A helical protein surface that mixes hydrocarbon side chains with charged ones sets a binder two tasks at once: covering the nonpolar patches, and leaving the neighboring charges with either water or a polar partner. The DUF1476 domain-containing protein from Pseudomonadota presents such a surface, and the binder here is a nanobody (VHH). However reasonable they look, all the structures and binding effects described are computed predictions, not measurements.

Target sequence: MGRLFEDRERAEELLFARSEEARFLAHCNALRKLAAYAGERRGLDMQATETYAETLISLSVEGHRDAELLEQVRADIAARNDTIDASEMTAVFGRCLASAAEEMRATR

Starting nanobody: QVQLVESGGGLVQPGGSLRLSCAASRSISSFFRVGWYRQAPGKERESVASHYLGGITFYADSVKGRFTISRDNAKNTVYLQMNSLKPEDTAVYYCTTYKLLSNEISWGQGTQVTVSS

Modelled complex:
Amino acid sequence: MGRLFEDRERAEELLFARSEEARFLAHCNALRKLAAYAGERRGLDMQATETYAETLISLSVEGHRDAELLEQVRADIAARNDTIDASEMTAVFGRCLASAAEEMRATR
Amino acid sequence: QVQLVESGGGLVQPGGSLRLSCAASRSISSFFRVGWYRQAPGKERESVASHYLGGITFYADSVKGRFTISRDNAKNTVYLQMNSLKPEDTAVYYCTTYKLLSNEISWGQGTQVTVSS
């Protein structure tokens, strides 16, 4: 019984450490969630939101850092006469990251 | 729903090579991920290779340096080049596609690869 808890915790550590693909997927899915959040604030329909998500993911794959992506999302929201400060944008993305990570664990 | 048909499997000696093909019924240029999984008798299905939009690829540690995934969008085909094959590569290989926003996943019927002397 005691070894079961340790084995489970160790298995989770190994699974997390083993898979750079899982981290990549979780990050891409977090960007998808960020695009959905921004899409709702910008009044985008589903197709436009999907295109926006693909744009953010493409920029990330090309080497843009998360901070640069968040600045771009803030600017895009602001272009629709809506505002979100940098601290709130960071908090939203933090929730996107957490949600994406939890979904990755559930689909294993 | 996309239909996927694998081909190119067979019997090969250790050290040999095979090239698997996966023909898709629709354009694959918009698929977020295309990939190959395999399942050996009595084992769980495992990821072998993945190819994402933007050209990012991932490989299982057991196949790195030996297998290469690619896609040809013009032919709607995904390839897996398998070199230096080992008996432990024996499995049914499945092609898969994934669209991120719709969460649509499609699987092929599989192709058998047997590596035996």

Numbering is sequential along each chain and follows no antibody scheme. In the starting model, binder R33 of CDR1 forms a salt bridge with target E21, to which S50 and Y52 of CDR2 donate hydrogen bonds. Binder Y52, I56 and F58 gather around target F24, while binder F32 lies against target L25, C28 and I57. From CDR3, L100 meets target R32 and I57, and L101 meets target E50. This design begins as the current lead, and all mutations are in the binder.

F58->I/L100->V is predicted to destabilize the complex severely. In the lead, the binder's F58 ring covers target E20, E21 and F24, and L100 reaches target R32 and I57. The mutant has no reliable docked arrangement. Both replacements remain hydrophobic but are smaller and β-branched, which suggests that reach or shape matters at one position or both.

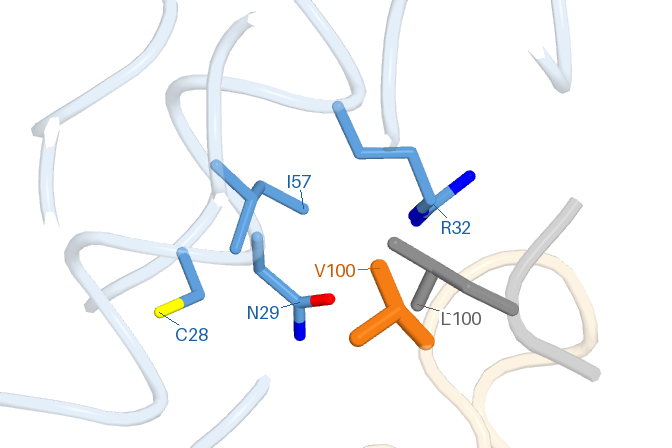
L100->V beside target C28, N29, R32 and I57, with the old side chain gray, the new one orange and target residues blue. In every panel, a dashed line is a polar contact in that particular model; the discussion ignores those that don't recur across predictions.

With G54->V/F58->K, predicted affinity decreases sharply. Binder G54 only grazes target V61 in the lead, and the mutant cannot be placed with confidence. Lysine might seem a good partner for target E20 and E21, but it gives up the aromatic face that meets target F24. Valine may also strain the loop.

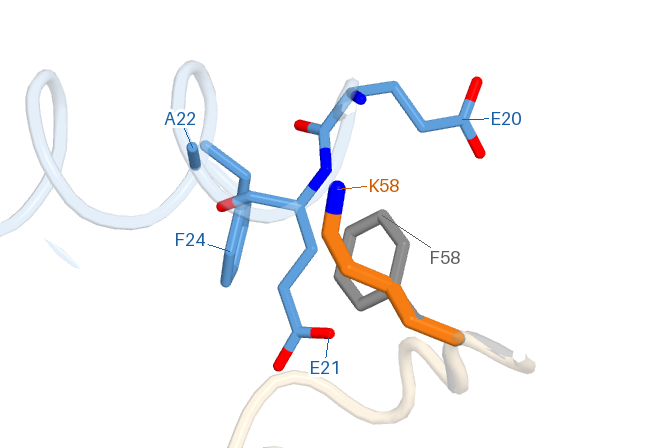
F58->K laid onto the lead's pose, near target E20, E21 and F24.

L53->K/G54->P is predicted to boost binding and becomes the current lead. Both old residues merely brush target V61. In a shifted pose, K53 lies along target E54 and forms a salt bridge with it, while P54 rests on target V61. The backbone of binder L100 gains a hydrogen bond to target R32, although binder Y52 leaves target L25. Charge pairing and a stiffer loop could both contribute.

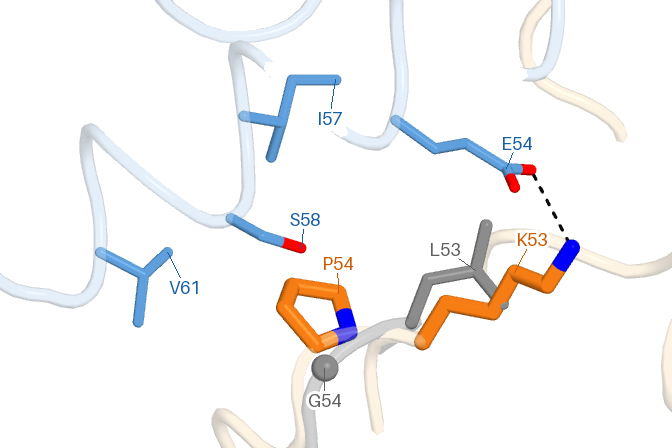
L53->K/G54->P with target E54, I57, S58 and V61.

R33->N/Y52->R/I56->V greatly underperforms in silico. It replaces the binder's R33 salt bridge and Y52 hydrogen bond to target E21, and shortens I56, which touches target F24 and V61. No dependable pose emerges. The area around target E21 and F24 is probably disrupted, but no single mutation can be blamed.

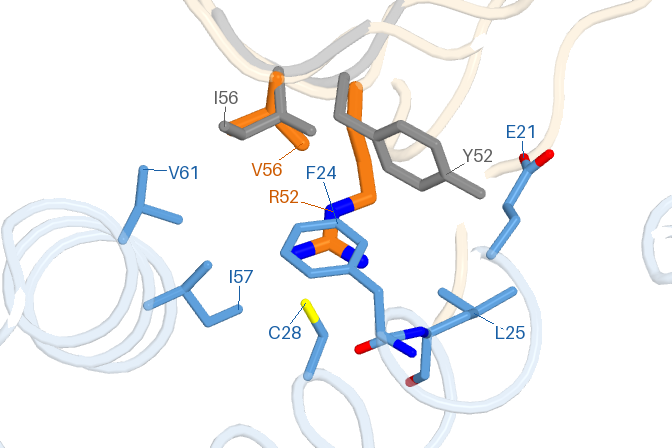
Y52->R/I56->V laid onto the lead's pose, with target E21, F24, L25 and V61.

Predicted affinity decreases for I56->D/S106->A. Binder I56 spans target F24 and V61, whereas aspartate keeps only F24 as the pose moves. Binder position 106 makes no lasting contact in either form, so the likelier cost is a carboxylate placed against a nonpolar patch.

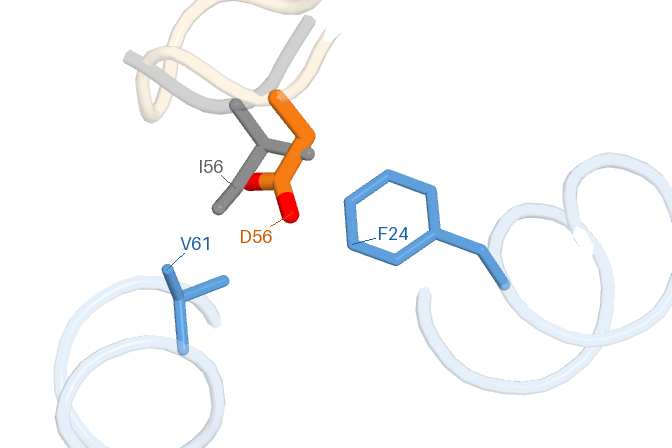
I56->D with target F24 and V61.

P54->M/F58->K is predicted to diminish binding. Methionine meets target S58 in place of V61. Lysine abandons the ring's contacts with target E20, E21 and F24, and instead lies against target V61 and hydrogen-bonds to its backbone. The nanobody shifts, losing the packing of K53 on target E54 and of I56 on target F24. The new contacts apparently fail to repay these losses.

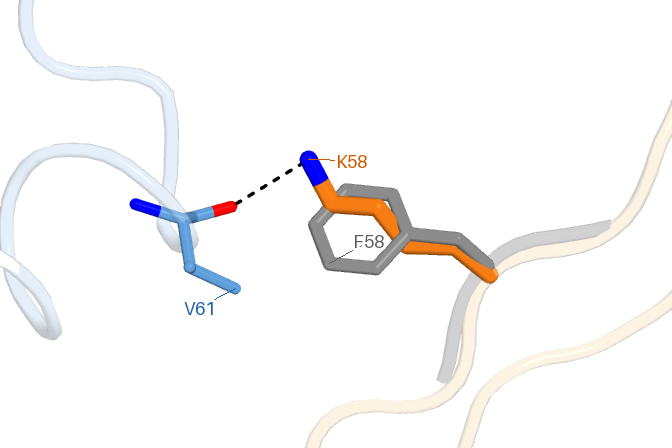
F58->K with target V61, the old binder laid onto the new pose.

The single mutation I56->W is predicted to destabilize the complex strongly. Tryptophan retains the contacts with target F24 and V61 and adds target E21, so the contacts alone do not explain the result. The indole may be too bulky here, or may crowd the glutamate's polar partners.

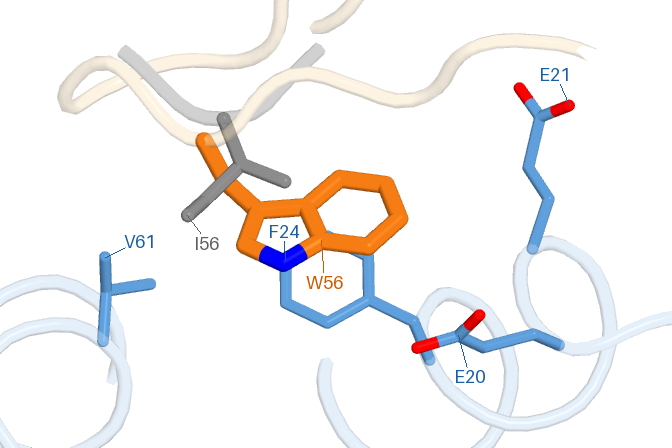
I56->W among target E20, E21, F24 and V61.

The reversion P54->G underperforms in silico. Glycine lets go of target V61 and the pose changes. Binder Y52 regains target L25, but K53 no longer lies along target E54, and the L100 backbone loses its hydrogen bond to target R32. This mutant isolates a contribution from proline, plausibly through both direct packing and a restrained backbone that positions the neighboring lysine.

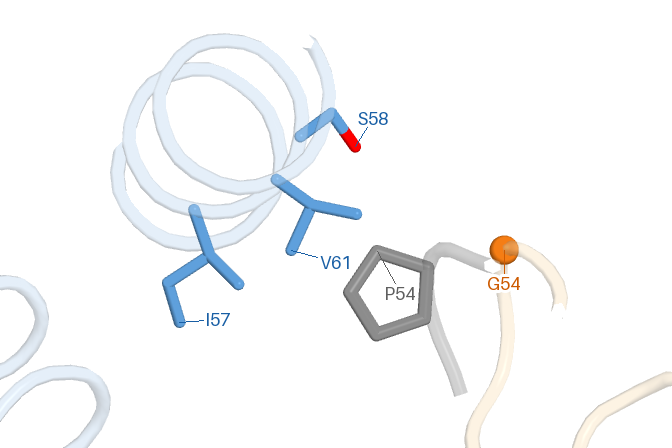
P54->G with target I57, S58 and V61.

For R33->Y/L101->F/E104->T, predicted affinity increases, and all three mutations pass into the current lead. Binder L101 touches target R32 and M46 in the previous lead, and phenylalanine extends this to target T49, E50 and A53. As the pose adjusts, binder L100 trades its backbone hydrogen bond for packing against target A53 and I57. Y33 only skims target E21, giving up arginine's salt bridge and its contact with target L15, while binder position 104 stays unengaged. Broader CDR3 packing is the most evident explanation, though it is not tested alone.

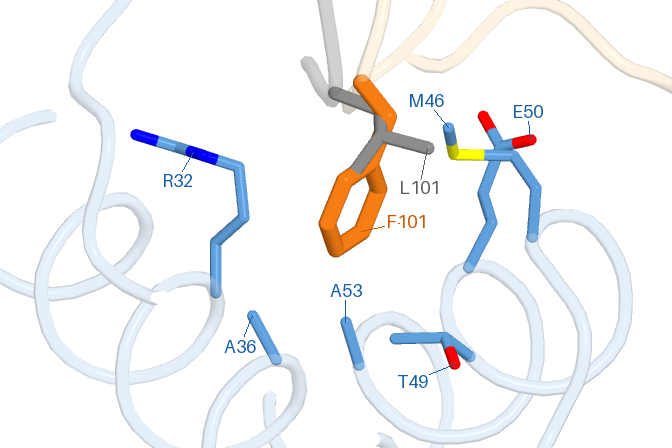
L101->F with target R32, M46, T49, E50 and A53.

Y59->T/K99->E/F101->Y is predicted to diminish binding greatly. Tyrosine at 101 keeps only target M46 and E50, and binder L100 slips off target A53 and I57. T59 gains a marginal touch on target R18, while E99 loses lysine's faint contact with target E50. The added ring hydroxyl may be costly to bury, and the charge reversal may repel target E50.

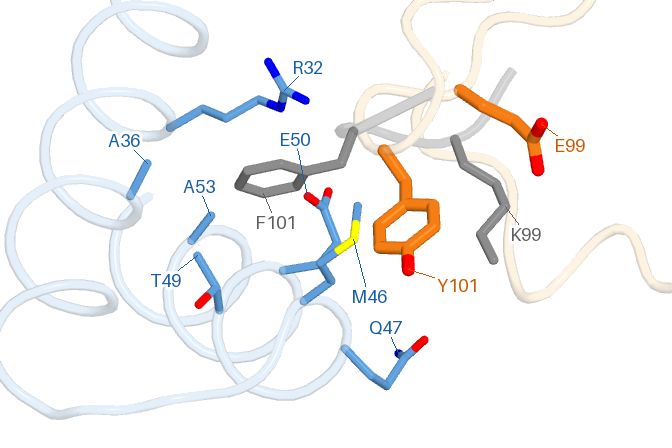
K99->E/F101->Y with target R32, M46, T49, E50 and A53.

Y98->W is predicted to stabilize the complex and joins the current lead. Tyrosine hardly reaches target L25, whereas tryptophan settles against it with a shift in pose. The larger ring probably covers nonpolar surface that was left exposed.

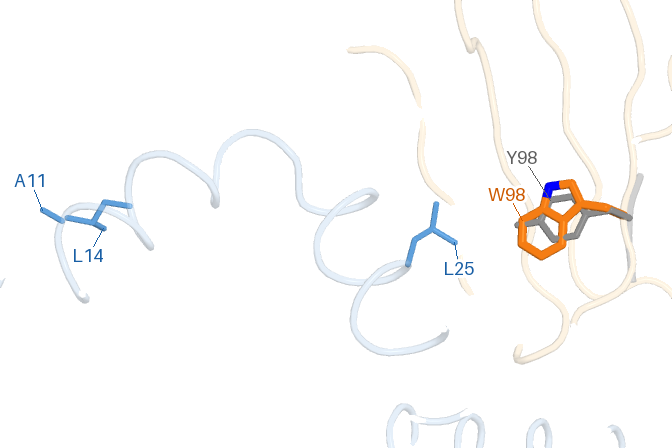
Y98->W with target A11, L14 and L25.

A large decrease in predicted affinity follows S50->G/P54->R. Glycine removes the serine hydrogen bond to target E21. Arginine keeps target V61 and adds target E62, but lacks proline's rigidity. In the altered pose, binder L100 and F101 lose the backbone hydrogen bonds that they make to target E50 in the lead, and L100 leaves target A53. Changes in CDR2 thus appear to unsettle CDR3.

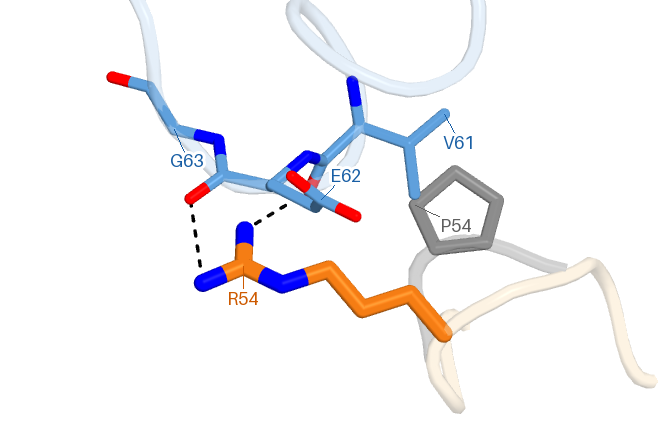
P54->R with target V61, E62 and G63.

F32->K/S50->Y/F101->K underperforms in silico by a wide margin. In the lead, binder F32 sits on target C28 and I57, F101 covers the patch around target A53, and S50 bonds to target E21. The mutant's placement is too uncertain to assign contacts. Putting charges at packing positions and a large ring at a small polar one could each be harmful.

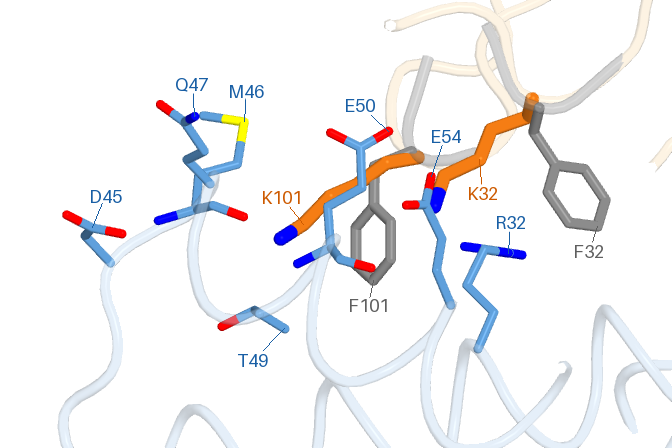
F32->K/F101->K laid onto the lead's pose, near target R32, M46, E50 and E54.

F32->H/S50->K/K99->N is predicted to destabilize the complex heavily. It makes the ring facing target C28 and I57 more polar, replaces the hydroxyl bonded to target E21, and removes a positive charge near target E50. The model settles on no trustworthy pose, and the effects cannot be separated.

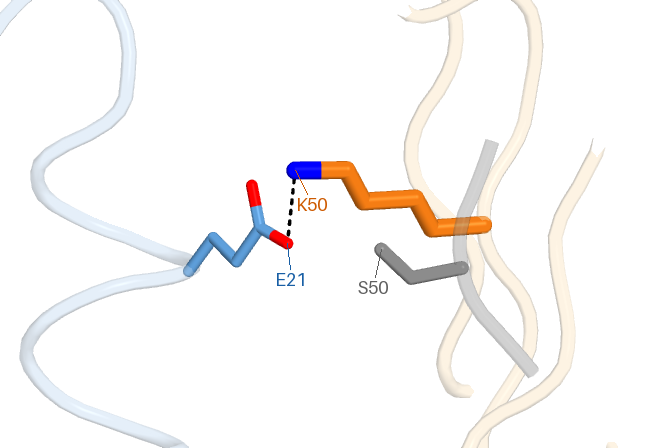
S50->K with target E21.

With S50->K alone, predicted affinity decreases steeply. Lysine does form a salt bridge with target E21 in place of the hydrogen bond, but the nanobody moves. Its K53 and W98 lose their packing on target E54 and L25, respectively, and its L100 backbone releases target E50. Making room for a long side chain seems to cost more than the ion pair returns.

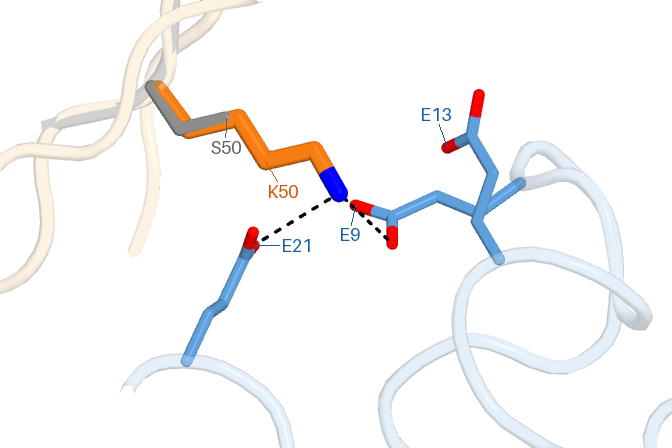
S50->K with target E9, E13 and E21, the old binder laid onto the new pose.

Y33->L is predicted to diminish binding substantially. Tyrosine scarcely contacts target E21 and leucine has no steady partner, so the local contacts explain little. The pose shifts, however, and binder L100 loses target A53, I57 and the hydrogen bond to target E50. Position 33 may support the binding loops indirectly.

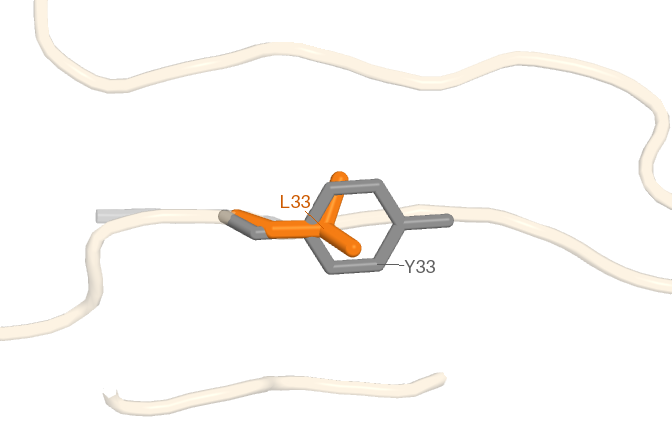
Y33->L, with no target residue close enough to be drawn.

The best design overall carries R33->Y/L53->K/G54->P/Y98->W/L101->F/E104->T. It far outperforms the starting nanobody in silico, and its interface is modelled with confidence.

Final nanobody: QVQLVESGGGLVQPGGSLRLSCAASRSISSFFYVGWYRQAPGKERESVASHYKPGITFYADSVKGRFTISRDNAKNTVYLQMNSLKPEDTAVYYCTTWKLFSNTISWGQGTQVTVSS

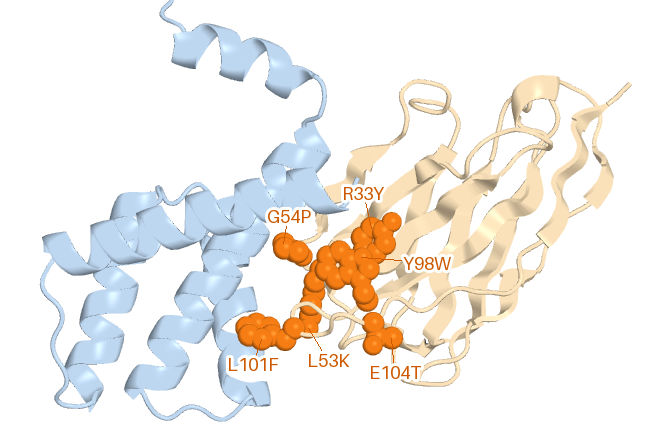
The final complex, with the target pale blue, the binder pale orange and the side chains that differ from the start as orange spheres.

The predictions favor a binder that fits nonpolar side chains to this helical surface and places its polar contacts precisely. In CDR2, that means small S50 and aromatic Y52 hydrogen-bonding to target E21, with Y52, a medium-sized aliphatic I56 and the F58 ring around target F24. Rigid P54 rests on target V61, next to K53 paired with target E54. In CDR1, the favored design keeps F32 on target C28 and I57, and tyrosine is preferred to leucine at binder position 33. CDR3 supplies large hydrophobic groups: W98 on target L25, and L100 and F101 around target R32 and A53, with their backbones bonded to target E50.

The predictions disfavor aspartate or tryptophan at binder position 56, glycine at 54 and lysine at 50. They also argue against replacing binder F32, F58, L100 or F101, although that evidence comes only from combined mutations. On this target, an added contact or salt bridge is not expected to help if it pulls the rest of the interface out of place.